# Antibody substitutions at the surface of a Kytococcus acetyltransferase

The starting design is an antibody Fv that sits across a helix of its target, a predicted acetyltransferase from Kytococcus, with the heavy-chain loops making most of the contact. All structures and outcomes here are computed rather than measured, so experiments could tell a different story.

Target sequence: MSEVTIRSNPETSRYEALLDGEVVGLADYRLAGQTMEITHTETDAGHQGQGIAGQVVRTALDDARSKGLSVIPTCPYVENWISEHPDYQDLLAEKR

Starting Fv: VH: EVQLVESGGGLVQPGRSLRLSCAASGFDFDYGNMHWVRQAPGKGLEWVSGINGILGRTDYADSVKGRFTISRDNAKNSLYLQMNSLRAEDTALYYCAKDEFDDYLDNRYLDYWGQGTLVTVSS VL: DIQMTQSPSSLSASVGDRVTITCRASQSIGIALNWFQHKPGKAPKLLIYGASSLQSGVPSRFSGSGSGTDFTLTISSLQPEDFATYYCQQSMFYTPTTFGQGTKLEIK

Structure prediction before any mutation:
């Protein structure tokens, strides 16, 4: 019924998922030069298993691409997400 | 179809070394997260070690930390386990496994397994 | 590390029986819980992932439930091919994955 929306919050260096005005998911990042390091992800316990973390990560990576940034997926969730999404692997700062 | 084939098992004396290999096919190995899981005789499954595809981060069970080294060769689609200072308790059937990720449930699981290669550590 | 405790360690049942196996995590793992079937001489087979999602090709008599710390695998009507050892596994991202000790299901 209610839809999750994703917003950028540069003042706190994170992307946030909102449901009914409440933050229910997030991804923290650090900017260094031309690189976005995504360090942590979190989804509220009552909202897990609903694709929220994936939506936050996709938005963050799309935004990094639009800004010409490369990505370091220090967060284990983000690393796993990128491993299964070939279209986002060109963003990786350390190519293999 | 995903296939994982382990090799390199055998009989070795305590204190010696052995290197296991796992040949992988049917998926993009370069970014796949890979694991070793073992089962000692009469015992349950024990996760031994894992290596991530993207950052190459490794991790180990406490029981093998400092003695075993996981590595990968993406050009050969191969996973390795270097086992040093082997002990009798390392006797087990060693499986190579690949995890899978469900981005809706945010869950990972060991979906594909090899047949296992037997390591026996005995005098 | 997160410890996974299965109950019972073994049980005997007859074809047609309803069987339940439980798994308890030492701390909350949300729904990051998978179930495997393991028969001698074969690789472990994934049955259930994400606590309750049935893997492709697994018969619908298998089901999983639970979240947090307490999880259950149910076989609604036991078949001859279901005699095996069953393992739960937690798959949290920030800690090493761990298996329960196993539940051996035997014919009686």

H: and L: mark the binder's heavy and light chains, and unprefixed residues belong to the target. Numbering runs sequentially along each chain and follows no antibody scheme.

CDR-H2 surrounds the helical residue E79, with a hydrogen bond from H:N52, a salt bridge from H:R57, and H:I54 and H:L55 alongside. In CDR-H3, H:F101 lies against Y77, N80, W81 and E84, H:E100 is near E84, H:D103 hydrogen-bonds to H85, and H:Y104 follows the loop at Q50 and G51. H:Y31 of CDR-H1 meets S83 and Q89, while CDR-L3 reaches P76 through L:F93 and L:Y94.

## H:R108→Y / L:G30→S

Predicted affinity falls with this mutant. In CDR-H3, tyrosine turns the arginine's glancing contact with N80 into a hydrogen bond, and the CDR-L1 serine bonds to Q48, which glycine only brushes. These apparent gains do not explain the decline. The starting design remains the running best.

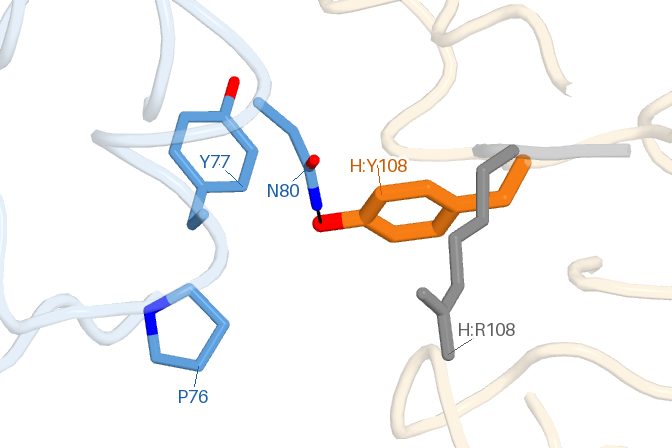
H:R108→Y near P76, Y77 and N80, with the old side chain gray, the new one orange and target residues blue. Only one of the repeated predictions is pictured each time, with dashes for its possible hydrogen bonds; the discussion ignores those that don't recur across predictions.

## H:L55→M / H:E100→Y

This mutant is expected to be a stronger binder and becomes the running best. Methionine keeps leucine's contacts with P73 and E79, including the backbone hydrogen bond, and extends to I72. Tyrosine rests against E84, where glutamate puts one negative charge beside another. Nearby, H:Y31 trades S83 for R96, and H:F101 loses E84.

Relief of charge repulsion is a plausible cause, as is methionine's longer reach, but this pair cannot separate them.

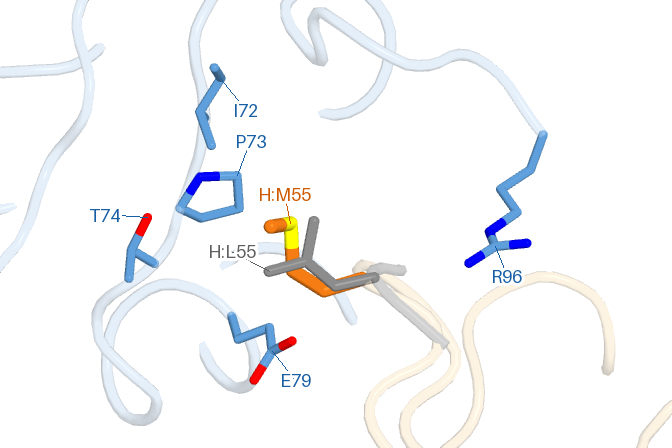
H:L55→M beside I72, P73, T74, E79 and R96.

## H:F101→M

With methionine at H:101, predicted affinity is about unchanged. It covers Y77, N80 and W81 as phenylalanine does, although H:Y104 loses its G49 contact and backbone bond to Q50. A sizeable hydrophobic side chain seems sufficient here even without a ring. The running best keeps phenylalanine.

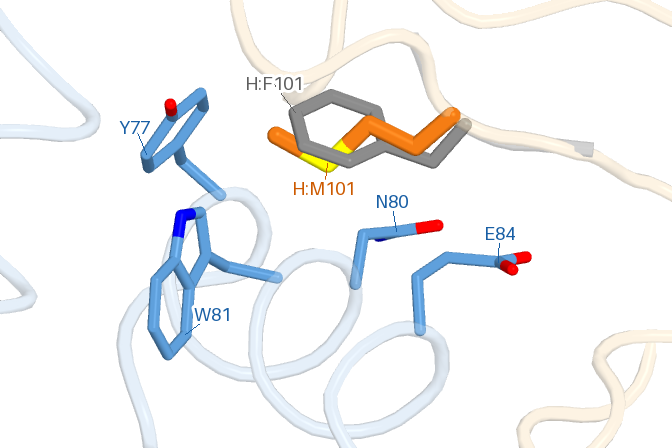
H:F101→M with Y77, N80, W81 and E84.

## H:I54→F / H:Y104→W

Predicted affinity falls sharply, and neither substitution is kept. In the running best, H:I54 nestles among P73, E79, I82, S83 and L92, while H:Y104 pairs its backbone with Q50 and G51. The mutant cannot be placed reliably, so its contacts are unknown. Both side chains grow, and crowding at either site could be responsible.

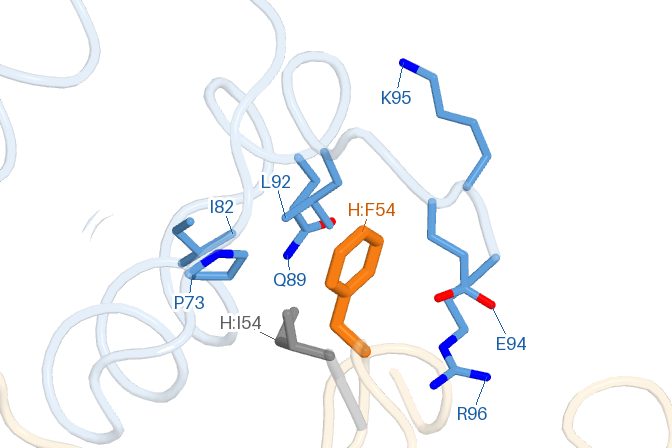
H:I54→F overlaid on the earlier design's pose, near P73, I82, L92 and R96.

## H:G53→W / H:D103→W

The double tryptophan mutant is expected to be a much weaker binder and is dropped. Beforehand, the H:G53 backbone hydrogen-bonds to R96, and H:D103 to W81 and H85. No trustworthy arrangement emerges afterwards. The large rings may not fit, or losing glycine may distort CDR-H2.

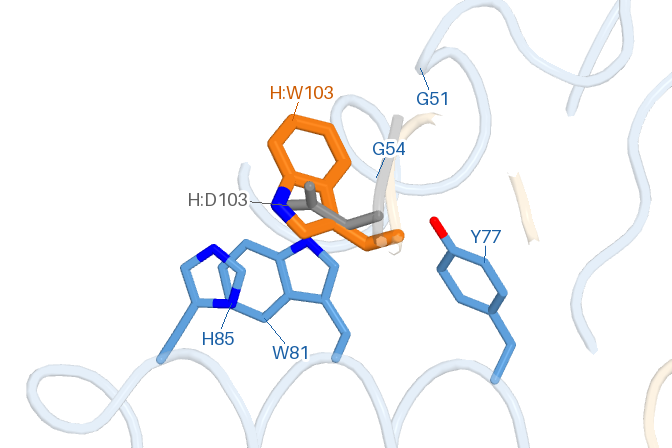
H:D103→W with G51, G54, Y77, W81 and H85.

## H:D28→P / H:D103→E

This pair leaves predicted affinity roughly level, so the running best stands. Proline gives up a marginal CDR-H1 contact with Q89. Glutamate preserves aspartate's hydrogen bonds to W81 and H85 and adds a backbone bond to Y77.

Elsewhere, gains and losses may cancel. H:D106 bonds to the G49 backbone, but H:Y104 loses packing against G49 and Q50, L:F93 leaves N80, and H:D99 approaches the like-charged E84.

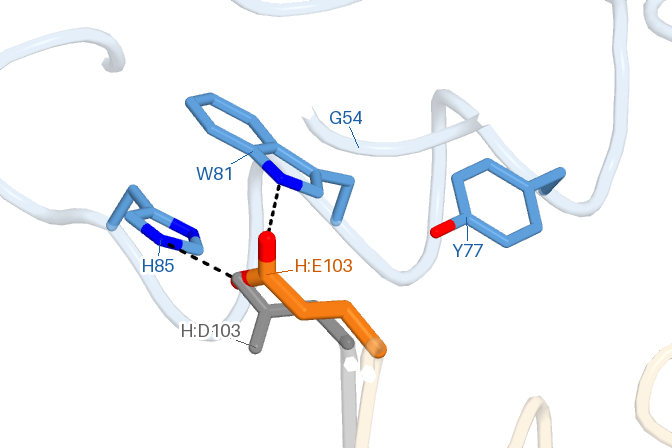
H:D103→E beside G54, Y77, W81 and H85.

## H:I54→R

Arginine at H:54 makes predicted affinity fall steeply and is not retained. There is no dependable structure to inspect, but this time the substitution stands alone. Isoleucine's neighbours include the nonpolar P73, I82 and L92, a setting that probably accommodates a long, charged side chain poorly despite the nearby E79.

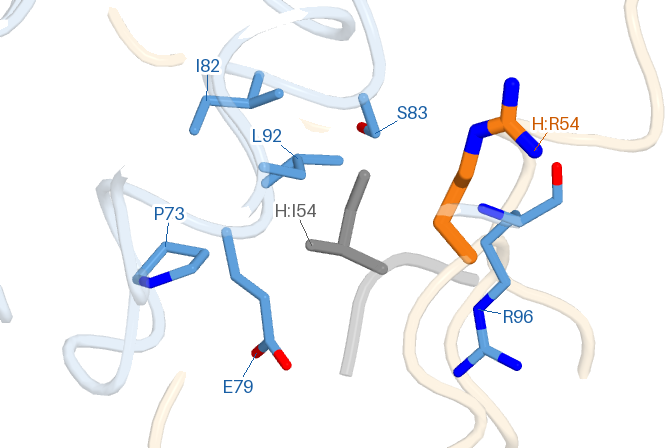
H:I54→R overlaid on the earlier design's pose, among P73, E79, I82 and L92.

## H:D106→L / H:R108→Y

A weaker binder is expected from this pair, leaving the running best in place. Leucine still touches Y77 but cannot supply aspartate's hydrogen bond, and tyrosine finds no lasting partner where arginine grazes N80. H:D103 also loses H85 and H:G53 loses R96, while new backbone bonds form to S83 and Y77. Lost polar contacts may matter, though H:R108→Y is also suspect, having appeared in an earlier decline.

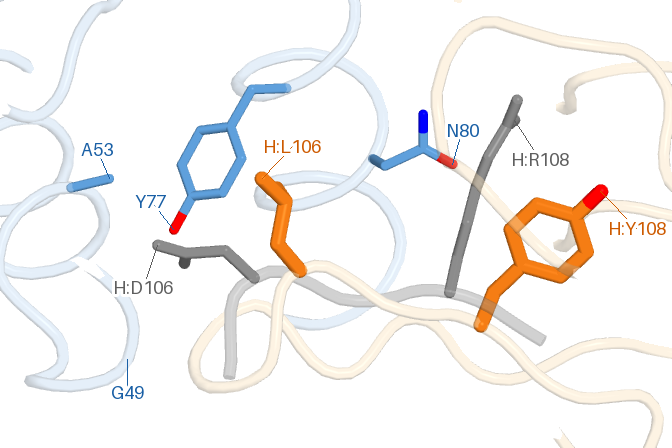
H:D106→L / H:R108→Y with G49, A53, Y77 and N80.

## H:M55→L / H:D103→E

Predicted affinity hardly moves, and neither substitution is carried forward. Leucine loses I72 but holds P73 and E79. Glutamate again keeps the W81 and H85 bonds and adds a backbone bond to Y77. Since restoring leucine seems to cost little, H:E100→Y looks the likelier source of the earlier gain.

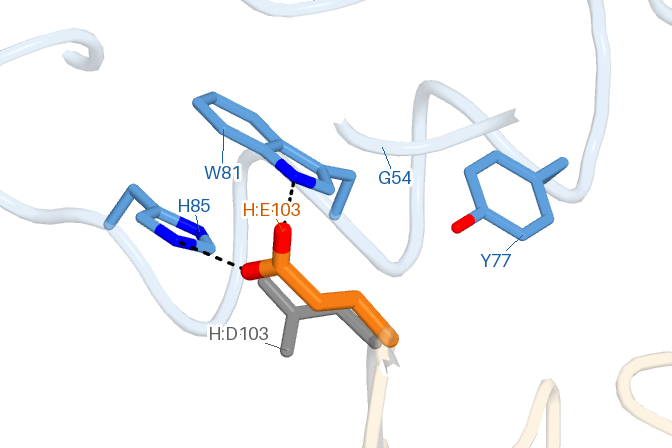
H:D103→E near G54, Y77, W81 and H85.

## H:I54→V

Predicted affinity rises with valine at H:54, giving a new running best. One carbon smaller than isoleucine, valine lets go of P73 while staying against E79, I82, S83 and L92. No added contact accounts for the gain. Together with the phenylalanine and arginine mutants, it suggests a tight site that suits a compact hydrophobic residue.

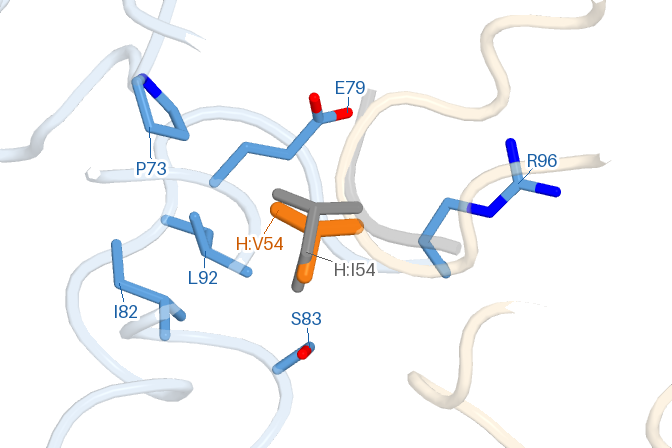
H:I54→V among P73, E79, I82, S83 and L92.

## H:G56→K / L:Y94→E

This mutant is expected to bind about as well as the running best and is not adopted. Lysine only skims E79 and R96, much as glycine skims R96, and glutamate loses tyrosine's faint contact with P76. The H:G53 bond to R96 disappears, perhaps offset by H:R72 no longer sitting near that same positive charge.

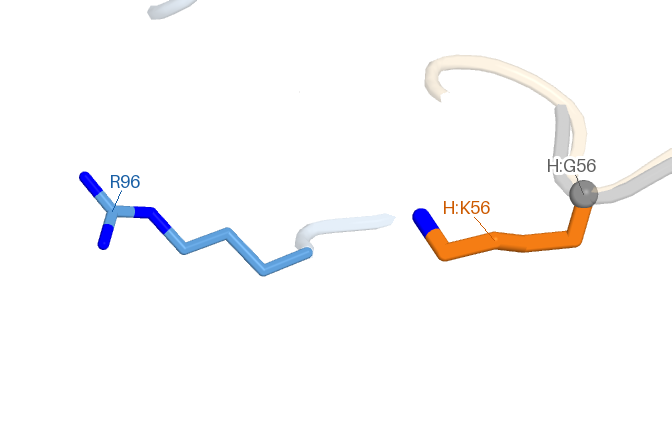
H:G56→K next to R96.

## H:D103→S / L:F93→H

Here predicted affinity rises, and both substitutions join the running best. Serine exchanges aspartate's H85 contacts for a backbone hydrogen bond to Y77 and a place against W81. Histidine makes no persistent contact, whereas phenylalanine touches P76, Y77 and N80.

H:Y31 also gains a backbone bond to S83, H:D106 loses its bond to Y77, and H:R72 is no longer close to R96. The smaller serine may help CDR-H3 settle, but neither substitution can be credited alone.

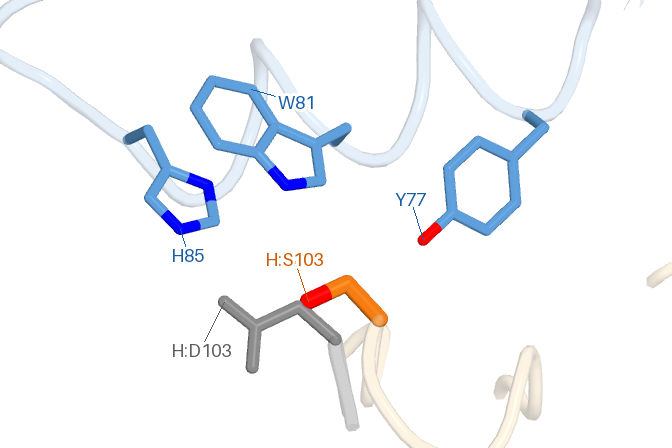
H:D103→S with Y77, W81 and H85.

## H:D111→A / L:P96→R

Predicted affinity holds steady, so the running best is unchanged. Neither CDR3 position engages the target consistently before or after, which probably explains the tolerance. New contacts from H:F101 to E84 and L:Y94 to Y77 bring no evident benefit.

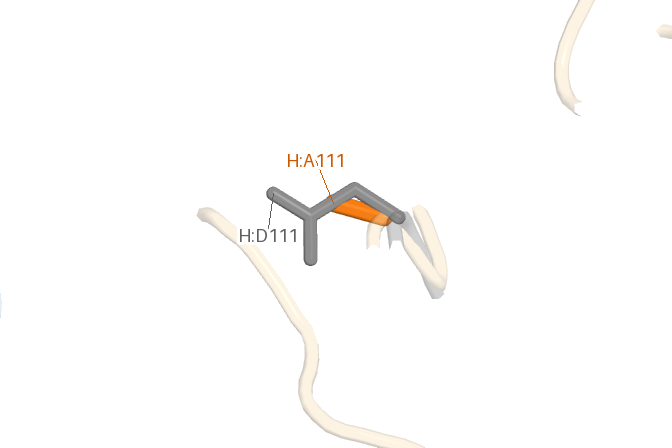
H:D111→A, with no target residue near enough to draw.

## H:M55→L / L:Y94→F

This combination is expected to be a weaker binder and is set aside. Leucine retains E79 but loses methionine's P73 contact and backbone bond to R96. Neither aromatic residue at L:94 has a stable target partner. The visible losses are in CDR-H2, although an indirect light-chain effect is also possible.

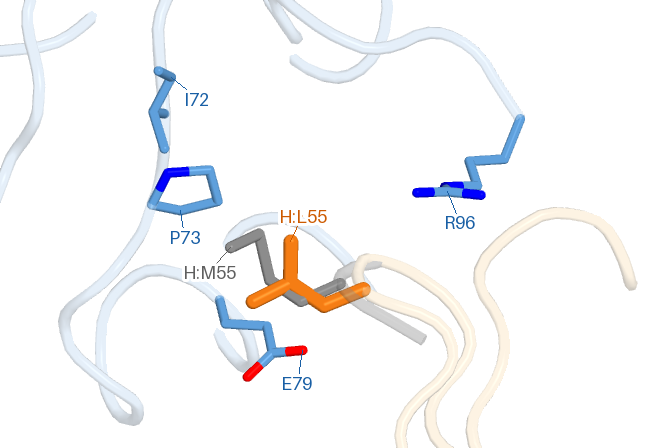
H:M55→L beside I72, P73, E79 and R96.

## H:F101→S

With serine at H:101, predicted affinity falls a long way, so phenylalanine stays. Its ring covers Y77, N80 and W81, with a backbone bond to E84, while the mutant's placement is too uncertain to read. Given that methionine is tolerated, serine probably lacks the hydrophobic bulk this aromatic patch needs.

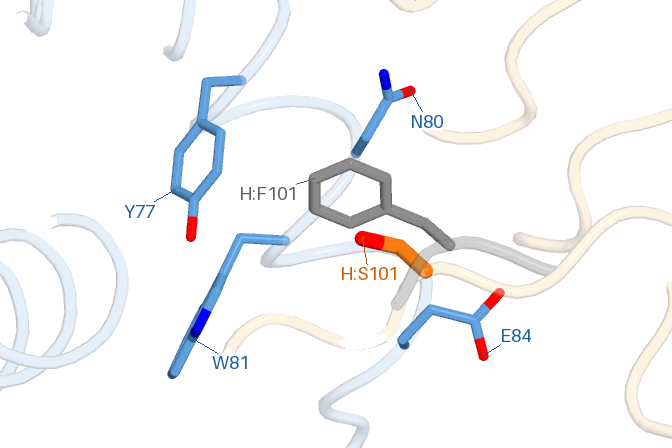
H:F101→S near Y77, N80, W81 and E84.

## H:R57→K / L:Y94→F

Predicted affinity falls for this pair, and the running best stands. Lysine keeps the positive charge but scarcely reaches E79, losing the salt bridge made by arginine's longer, forked side chain. H:Y31 also loses its bond to S83, and L:94 remains without a regular partner. The missing bridge is a reasonable explanation, though L:Y94→F again confounds it.

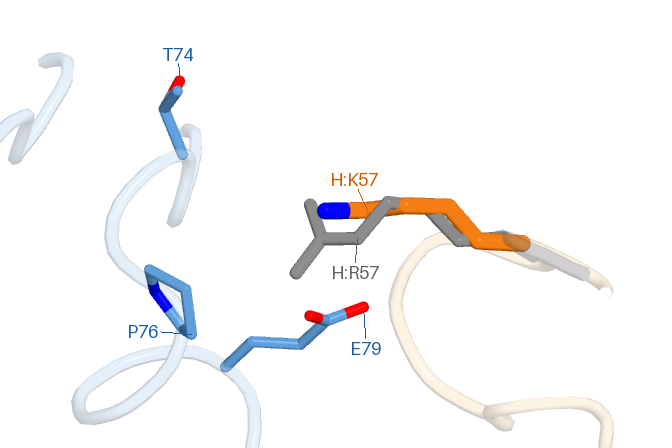
H:R57→K with T74, P76 and E79.

## H:M55→L / L:S53→N

This mutant has much the same predicted affinity and is not kept. Leucine holds P73 and E79 but drops the backbone bond to R96, and neither CDR-L2 residue engages the target. Leucine's tolerance here casts more suspicion on L:Y94→F in the earlier declines, although target contacts offer no mechanism.

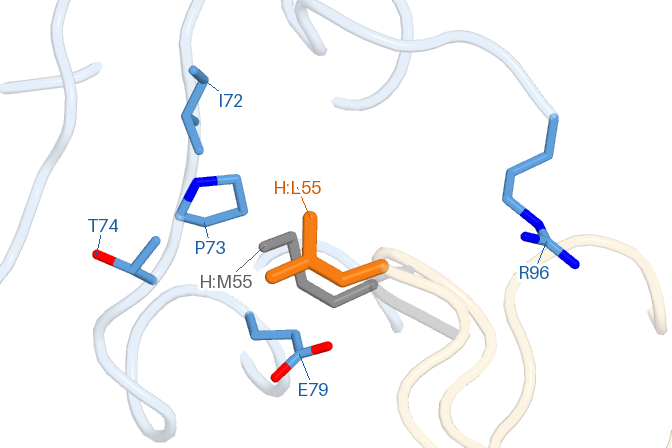
H:M55→L near I72, P73, T74, E79 and R96.

## The final design and what this target wants

The overall best carries H:I54→V / H:L55→M / H:E100→Y / H:D103→S / L:F93→H. It is expected to be a far stronger binder than the start, and its interface is modelled with confidence.

Final Fv: VH: EVQLVESGGGLVQPGRSLRLSCAASGFDFDYGNMHWVRQAPGKGLEWVSGINGVMGRTDYADSVKGRFTISRDNAKNSLYLQMNSLRAEDTALYYCAKDYFDSYLDNRYLDYWGQGTLVTVSS VL: DIQMTQSPSSLSASVGDRVTITCRASQSIGIALNWFQHKPGKAPKLLIYGASSLQSGVPSRFSGSGSGTDFTLTISSLQPEDFATYYCQQSMHYTPTTFGQGTKLEIK

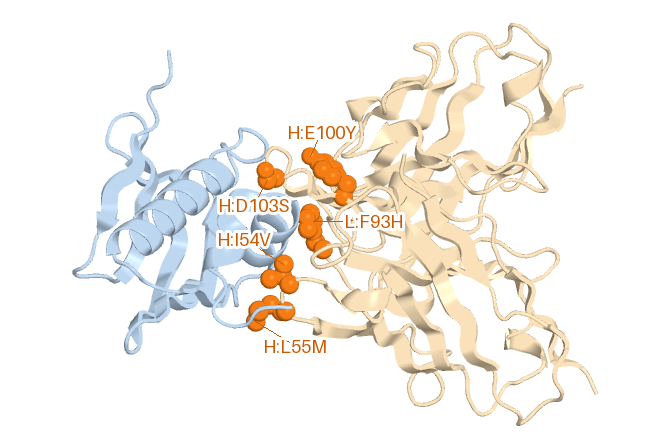
The final complex, with the target pale blue, the binder pale orange and side chains that differ from the start as orange spheres.

The predictions favor a heavy-chain grip on the helix around E79. That means compact, nonpolar valine at H:54, methionine or leucine at H:55, and H:N52 and H:R57 as polar partners for E79. H:Y31 extends the interface to Q89, L92 and R96.

In CDR-H3, they favor a substantial hydrophobic residue at H:101 against Y77 and W81, and probably neutral tyrosine over an acid at H:100 beside E84. Serine at H:103 is favored together with histidine at L:93. H:Y104 holds the loop from G49 to G51, H:D106 meets Y77, and H:R108 hydrogen-bonds to N80.

The predictions argue most clearly against arginine at H:54 and serine at H:101. Larger aromatics at H:53, H:54, H:103 and H:104 also look risky, as do H:R57→K, H:D106→L, H:R108→Y and L:Y94→F, though that evidence comes only from paired substitutions.